# Mutating a minibinder against a Bacteroidales Xre-family antitoxin

The target was the antitoxin component, Xre family, of a Bacteroidales toxin-antitoxin system.

Target sequence: MVRIQNETTYKAAMERIEELLPLTDGNVPLTDKNLIELDLLSKLVSEYEDEHYPIKTPSLVNVMKLRMYEMGIN

Starting minibinder: MELLLERRFESEHGTVLFAAREDEDGDIRLFPSEEGNPPMGIGPHIQRVESLEEAEEVVEEAIEIAELMVEALDN

Predicted starting complex, target first:
Amino acid sequence: MVRIQNETTYKAAMERIEELLPLTDGNVPLTDKNLIELDLLSKLVSEYEDEHYPIKTPSLVNVMKLRMYEMGIN
Amino acid sequence: MELLLERRFESEHGTVLFAAREDEDGDIRLFPSEEGNPPMGIGPHIQRVESLEEAEEVVEEAIEIAELMVEALDN
């Protein structure tokens, strides 16, 4: 089974996912190559996170709250 | 992956698309995507959620936070 084996590859996979998201905007066909790649990478990064981060990756809401704090918003 | 939810937050500081998708194993993931001048600085993110209801709650709260960030940038 293919698995992400190191942090460098994990970060690259996450960056690739970010590139794929605008290409899969809306309800593209299930056969779309970008959607298939997104599906595969999503599973690989989830497996890496489950294995290497005993505390879950910060939720979207928590990341946005941290960003607000960095901007000085109360 | 099947699209369960898509919400778009648009502002003069950028656009964020929130998409929740379910894979063939039934796992649901929330994907935020930023375009333009993004005020949030989220970066690449995936959040696994337990249901569509959870995805809707997370997105609703995320949009509220995005509105506060945009308001602060306008002042």
């Amino acid at each position: 089974m293919v698995r992400i084996q190191n942090e460098t590859t994990y970060k690259a996979a996450m960056e690739r996912i970010e590139e794929l998201l605008p290409l899969t905007d809306g309800n593209v066909p299930l056969t779309d190559k970008n959607l298939i790649e997104l599906d595969l990478l999503s599973k690989l990064v989830s497996e890496y996170e489950d294995e290497h981060y005993p505390i879950k990756t910060p939720s979207l809401v928590n990341v946005m709250k941290l960003r607000m704090y960095e901007m000085g918003i109360n | 992956m099947e699209l369960l939810l898509e919400r778009r937050f648009e502002s003069e500081h950028g656009t964020v698309l929130f998409a929740a998708r379910e894979d063939e194993d039934g796992d649901i993931r929330l994907f935020p995507s930023e375009e333009g001048n993004p005020p949030m600085g989220i970066g690449p993110h995936i959040q696994r959620v337990e249901s569509l209801e959870e995805a809707e709650e997370v997105v609703e709260e995320a949009i509220e936070i995005a509105e506060l960030m945009v308001e602060a940038l306008d002042n």

Every structure and binding outcome described here was computed, not measured.

## E24P and A62G

In a binder loop, Glu24 formed a salt bridge with target Lys43 while lying near the like-charged Asp39. In the binder helix, Ala62 rested against target Leu60 and Met64.

The E24P/A62G variant showed a loss of predicted affinity, and the starting design remained the current lead. Pro24 could not form the salt bridge, although binder Asp25 took it up, and Gly62 only grazed the target. Glycine removes a methyl group and tends to destabilize helices, which may have contributed.

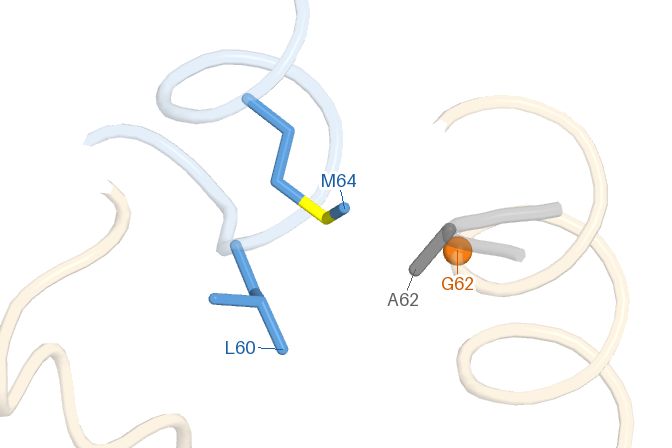
A62G beside target Leu60 and Met64, with the old side chain gray, the new one orange and target residues blue. Each close-up shows one of several predicted models, with close polar atoms joined by dashes; the text counts only contacts that most of the models share.

## A66F and L68M

Both positions lay in the binder helix, where Ala66 brushed target Met64 and Leu68 packed against target Met68.

Introducing A66F and L68M raised the predicted affinity, and this design became the current lead. The new residues touched the same partners as the old, while binder Met69 shifted from target Arg67 to Met71. Flexible methionine may have fitted this nonpolar patch better, but the contacts did not clearly explain the gain.

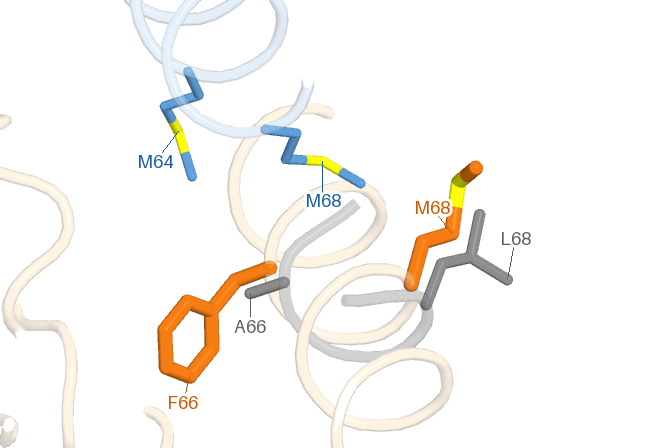
L68M and A66F with target Met64 and Met68.

## M1Y and P44I

The binder's terminal Met1 lay against target Leu38 and Asp39, and its loop residue Pro44 against target Met14, Ile17 and Glu18.

With M1Y and P44I applied, predicted binding was reduced, and neither was kept. Tyr1 added contact with target Leu35 and a hydrogen bond to Ser42, while Ile44 retained proline's partners. These contacts did not account for the loss, though removing proline may have loosened the loop.

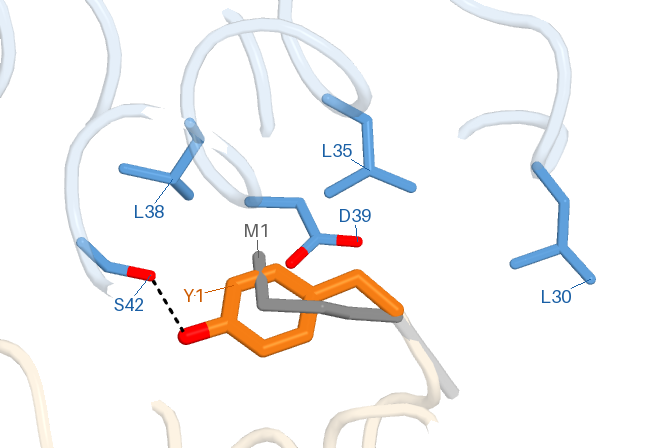
M1Y with target Leu30, Leu35, Leu38, Asp39 and Ser42.

## E6H and R29Y

On the binder's first strand, Glu6 hydrogen-bonded to the backbone of target Gly26. On its third, Arg29 lay along target Ser42 and Lys43 and hydrogen-bonded to Ser46.

Given E6H and R29Y, predicted binding dropped, and the current lead stood. His6 hydrogen-bonded to target Asp25 instead, and Tyr29 kept only Ser42. The lost backbone bond, or a rigid ring replacing a flexible cation, could have been responsible.

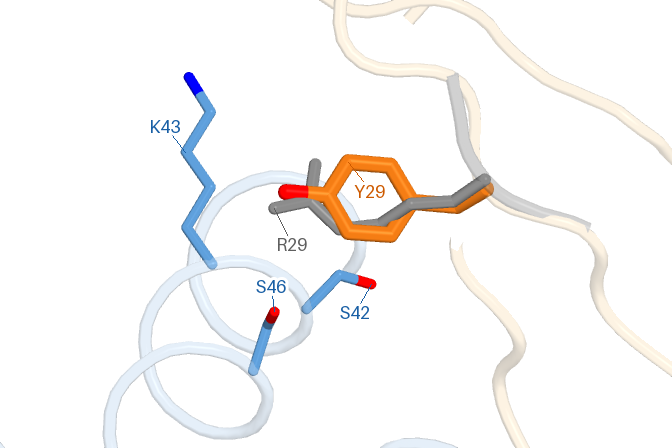
R29Y with target Ser42, Lys43 and Ser46.

## E6Y, E24G, I65G and A72E

Binder Glu6 bonded to the target's Gly26 backbone, and Glu24 now only skimmed target Lys43. In the binder helix, Ile65 nestled among target Val61, Met64, Lys65 and Met68, while Ala72 met target Ile73.

This variant suffered a large loss of predicted affinity and was discarded. Tyr6 touched Gly26 without the hydrogen bond, Gly24 stayed peripheral, and neither Gly65 nor Glu72 held steady contact. Stripping nonpolar packing from the helix was a likely cause, though no mutation was tested alone.

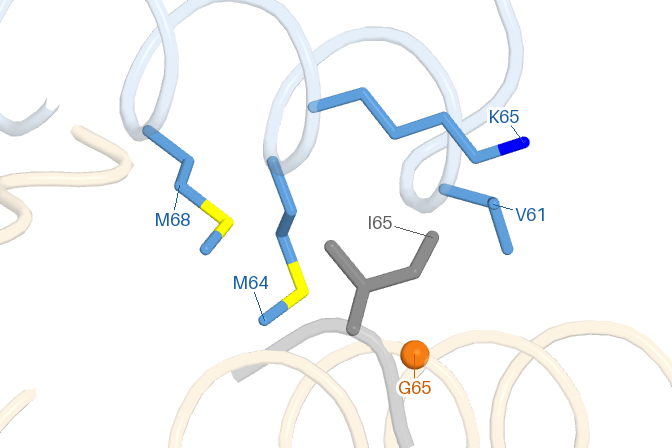
I65G with target Val61, Met64, Lys65 and Met68.

## L17F, P32L, H45N and L73F

In the binder's sheet, Leu17 touched target Asp25, Pro32 touched Leu60, and His45 touched Val63. Binder Leu73, near the end of the helix, had no lasting target contact.

Introducing these mutations sharply lowered the predicted affinity, so none was retained. The binder could not be placed reliably on the target, leaving no new contacts to interpret. Changing three strands together may have disturbed the sheet's fit.

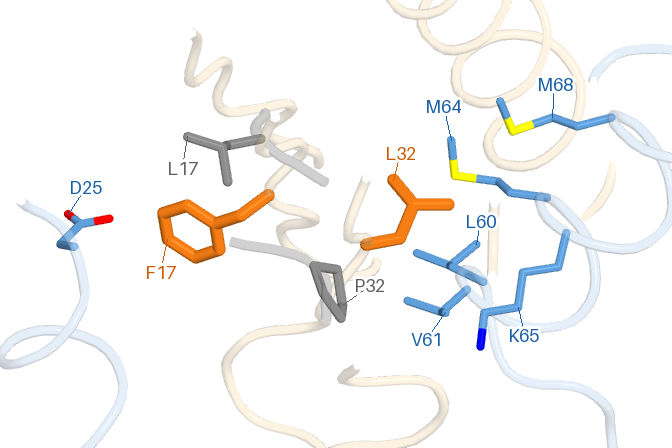
P32L and L17F with target Asp25, Leu60, Val61, Met64, Lys65 and Met68.

## R21W, F31Y and R48E

All three sites belonged to the binder's sheet. Arg21 hydrogen-bonded to the backbone of target Thr24 and Gly26 and leaned on Leu35. Phe31 sat against target Leu21, Leu38 and Ser42, and Arg48 paired with target Asp50.

With these mutations applied, predicted binding was greatly reduced, and the current lead was unchanged. No trustworthy arrangement emerged. Tryptophan lacks arginine's reach and multiple hydrogen-bond donors, and glutamate would be expected to repel Asp50, so either could have contributed.

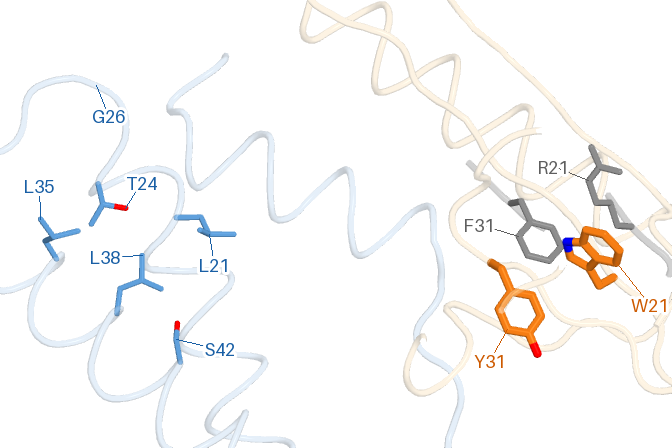
R21W and F31Y with target Leu21, Thr24, Gly26, Leu35, Leu38 and Ser42.

## E6N and R29E

These mutations shortened binder Glu6, the partner of the target's Gly26 backbone, and reversed the charge of binder Arg29, which lay beside target Ser42, Lys43 and Ser46.

Predicted binding fell steeply, and both were dropped. The modelled complex was too uncertain to read. Asparagine may have been too short to reach Gly26, while Glu29 would have added negative charge near the target's acidic Asp39 and Asp50.

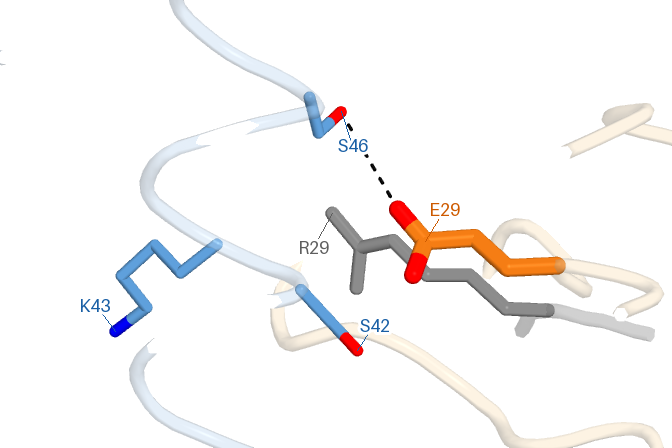
R29E with target Ser42, Lys43 and Ser46.

## E2D, F18L and R29K

Binder Glu2 glanced off target Leu30, and Phe18, on the second strand, packed against target Leu60. Binder Arg29 again contacted target Ser42, Lys43 and Ser46.

The variant's predicted affinity was about equal to that of the current lead, which stayed in place. Asp2 and Leu18 kept their predecessors' contacts, whereas Lys29 retained only Ser42. The hydrogen bond to Ser46 therefore seemed dispensable, and a flexible cation may have been sufficient at position 29.

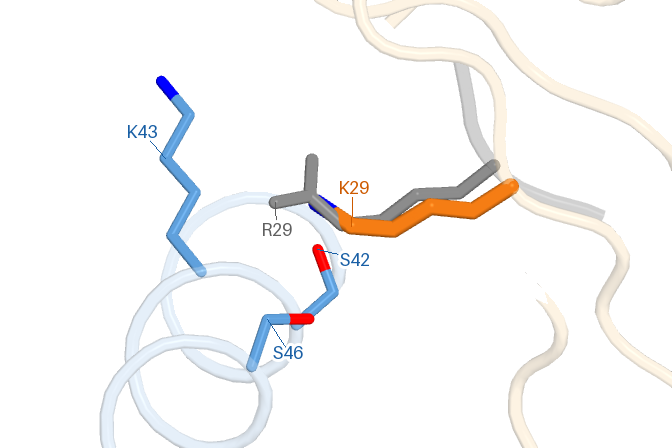
R29K with target Ser42, Lys43 and Ser46.

## E6Q and A62E

Binder Glu6, bonded to the target's Gly26 backbone, lost its charge. Binder Ala62, which rested on target Met64, acquired one.

Introducing E6Q and A62E greatly lowered the predicted affinity, and the pair was rejected. The binder docked differently, with Gln6 now against target Ser46, Glu49 and Asp50, and Glu62 out of steady contact. Burying a carboxylate against methionine is costly, which might have disfavored the original arrangement, although E6Q could also have played a part.

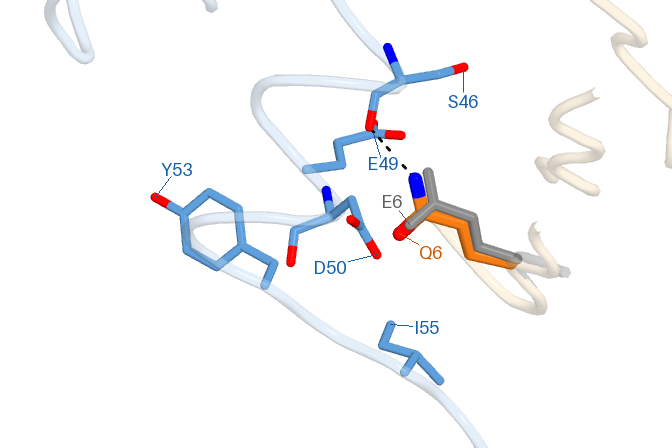
E6Q, shown on superposed binders, with target Ser46, Glu49, Asp50, Tyr53 and Ile55.

## I46S and R48E

On the binder's fourth strand, Ile46 packed against target Ile17, and Arg48 formed a salt bridge with target Asp50.

With I46S and R48E applied, predicted binding was much weaker, and neither was carried forward. Ser46 of the binder merely grazed target Ser42, and Glu48 had no stable partner. The strand had lost both a hydrophobic contact and a charge pair, probably enough to loosen this edge of the sheet.

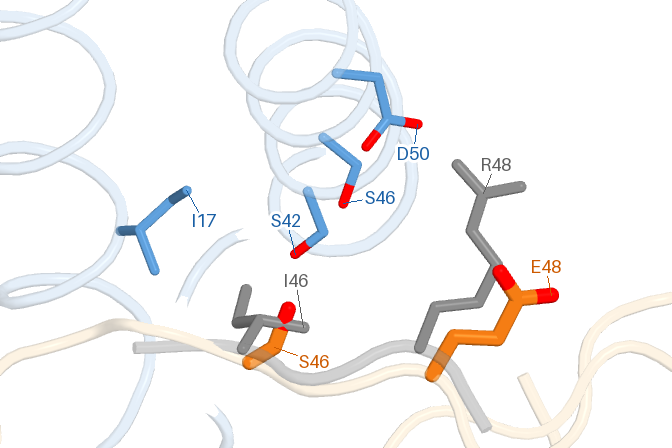
I46S and R48E with target Ile17, Ser42, Ser46 and Asp50.

## E2R, L3M, E24D and I46T

Binder Glu2 and Glu24 lightly touched target Leu30 and Lys43, respectively. Binder Leu3 packed against target Asn27, and Ile46 against target Ile17.

Given these mutations, predicted binding declined, and the current lead was retained. Arg2 lost contact, Met3 moved to target Asp25 and Gly26, and Thr46 moved to target Met14. Asp24 paired with target Lys43 but also approached Asp39. Binder Glu6 lost its backbone hydrogen bond, which, along with the more polar residue at position 46, may have outweighed the new salt bridge.

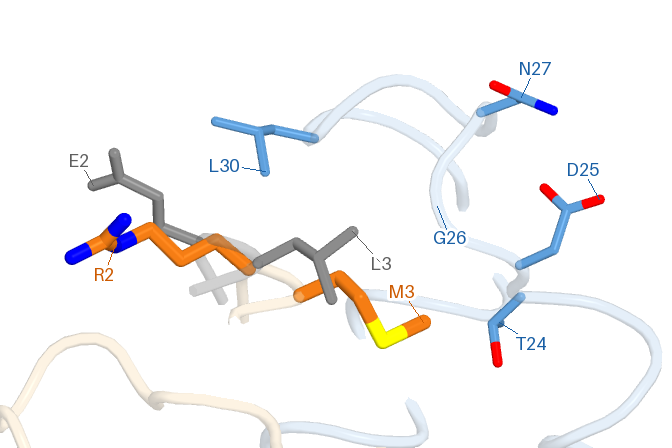
L3M and E2R with target Thr24, Asp25, Gly26, Asn27 and Leu30.

## F31Y, P32F and G36K

On the binder's third strand, Phe31 contacted target Leu21, Leu38 and Ser42, and Pro32 contacted target Leu60. Gly36, in a binder loop, had no regular target partner.

This variant gained predicted affinity and became the current lead. Tyr31 kept the old packing, added target Ile17 and hydrogen-bonded to Ser42. Phe32 lay against Leu60, while Lys36 made no steady contact. Tyrosine plausibly suited a nonpolar site bordered by serine, and phenylalanine generally suits a strand better than proline does. The earlier loss with F31Y thus probably reflected its companions, R21W and R48E.

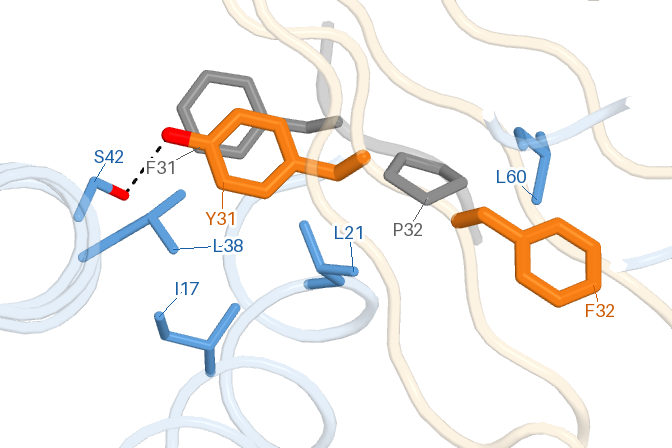
F31Y and P32F with target Ile17, Leu21, Leu38, Ser42 and Leu60.

## S33G, I46M, V58I and M69V

In the binder's sheet, Ser33 touched target Glu18, and Ile46 touched target Met14 and Ile17. In its helix, Val58 met target Leu60, and Met69 met target Met68, Met71 and Ile73.

Introducing these mutations raised the predicted affinity, and all passed into the current lead. Met46 of the binder reached target Met14, Ser42 and Val45. Ile58 stayed on Leu60, and Val69 kept Met68 and Ile73. Gly33 made only slight contact, but neighboring binder Glu34 gained a backbone hydrogen bond to target Glu18. That bond and methionine's longer nonpolar reach may both have helped.

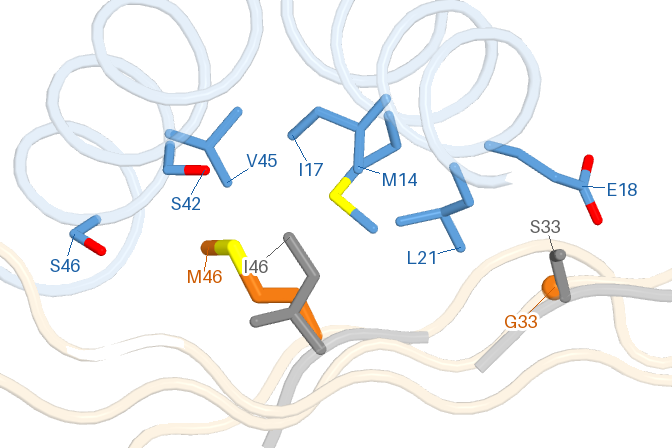
I46M and S33G with target Met14, Ile17, Glu18, Leu21, Ser42, Val45 and Ser46.

## M1H, F18L, Y31W and A72V

Binder Met1 lay against target Leu35, Leu38 and Asp39, Phe18 against Leu60, and Ala72 against Ile73. Binder Tyr31 packed among target Ile17, Leu21, Leu38 and Ser42, hydrogen-bonding to the serine.

With these mutations applied, predicted binding was severely reduced, and they were set aside. The docking was unreliable. Because F18L had been tolerated in an earlier design, suspicion fell more on the others, particularly tryptophan, which is bulkier than tyrosine and lacks its hydroxyl.

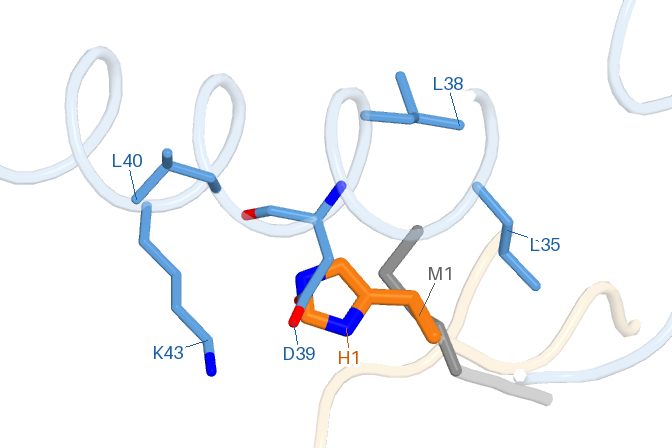
M1H, overlaid on the preceding lead's complex, with target Leu35, Leu38, Asp39, Leu40 and Lys43.

## E2R, R21F and H45I

Binder Glu2 had no steady target contact. Binder Arg21 hydrogen-bonded to the backbone of target Thr24 and touched Leu35, while His45 packed against target Leu60 and bonded to its backbone.

Predicted binding dropped sharply, and the current lead stood. No dependable complex was obtained. Neither phenylalanine nor isoleucine can form side-chain hydrogen bonds, so the loss of these polar anchors was a plausible cause.

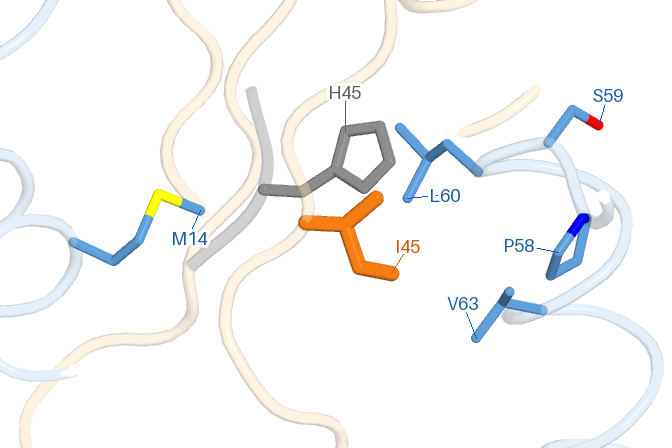
H45I with target Met14, Pro58, Ser59, Leu60 and Val63.

## The resulting design

The best design overall carried F31Y, P32F, S33G, G36K, I46M, V58I, A66F, L68M and M69V. Its predicted binding was far better than that of the starting design, and its interface was modelled with confidence.

Final sequence: MELLLERRFESEHGTVLFAAREDEDGDIRLYFGEEKNPPMGIGPHMQRVESLEEAEEIVEEAIEIFEMVVEALDN

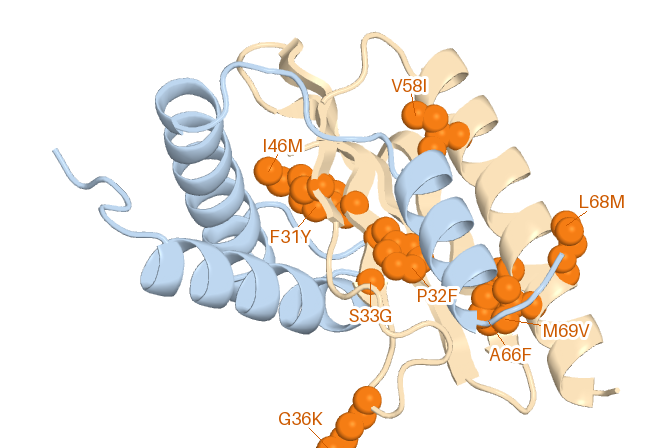
The whole final complex, with the target pale blue, the binder pale orange and side chains that differ from the start as orange spheres.

## What the target wants from a binder

Because mutations were always combined, individual preferences remained inferences. The predictions favored nonpolar packing in two regions. In one, binder Tyr31 sat among target Ile17, Leu21 and Leu38 with its hydroxyl on Ser42, and binder Met46 reached target Met14 and Val45. In the other, binder Phe18, Phe32 and Ile58 surrounded target Leu60, while the helix laid Ala62, Ile65, Met68, Val69 and Ala72 along the target's surface from Val61 to Ile73.

Around these regions, the predictions favored keeping binder Glu6, Arg21 and His45 for hydrogen bonds to the target backbone, Arg48 opposite target Asp50, and arginine or lysine at binder position 29. They disfavored designs with glycine or glutamate on the helix's contact face, small polar residues at 46, acids at 29 or 48, aromatic rings at 21, or tryptophan at 31.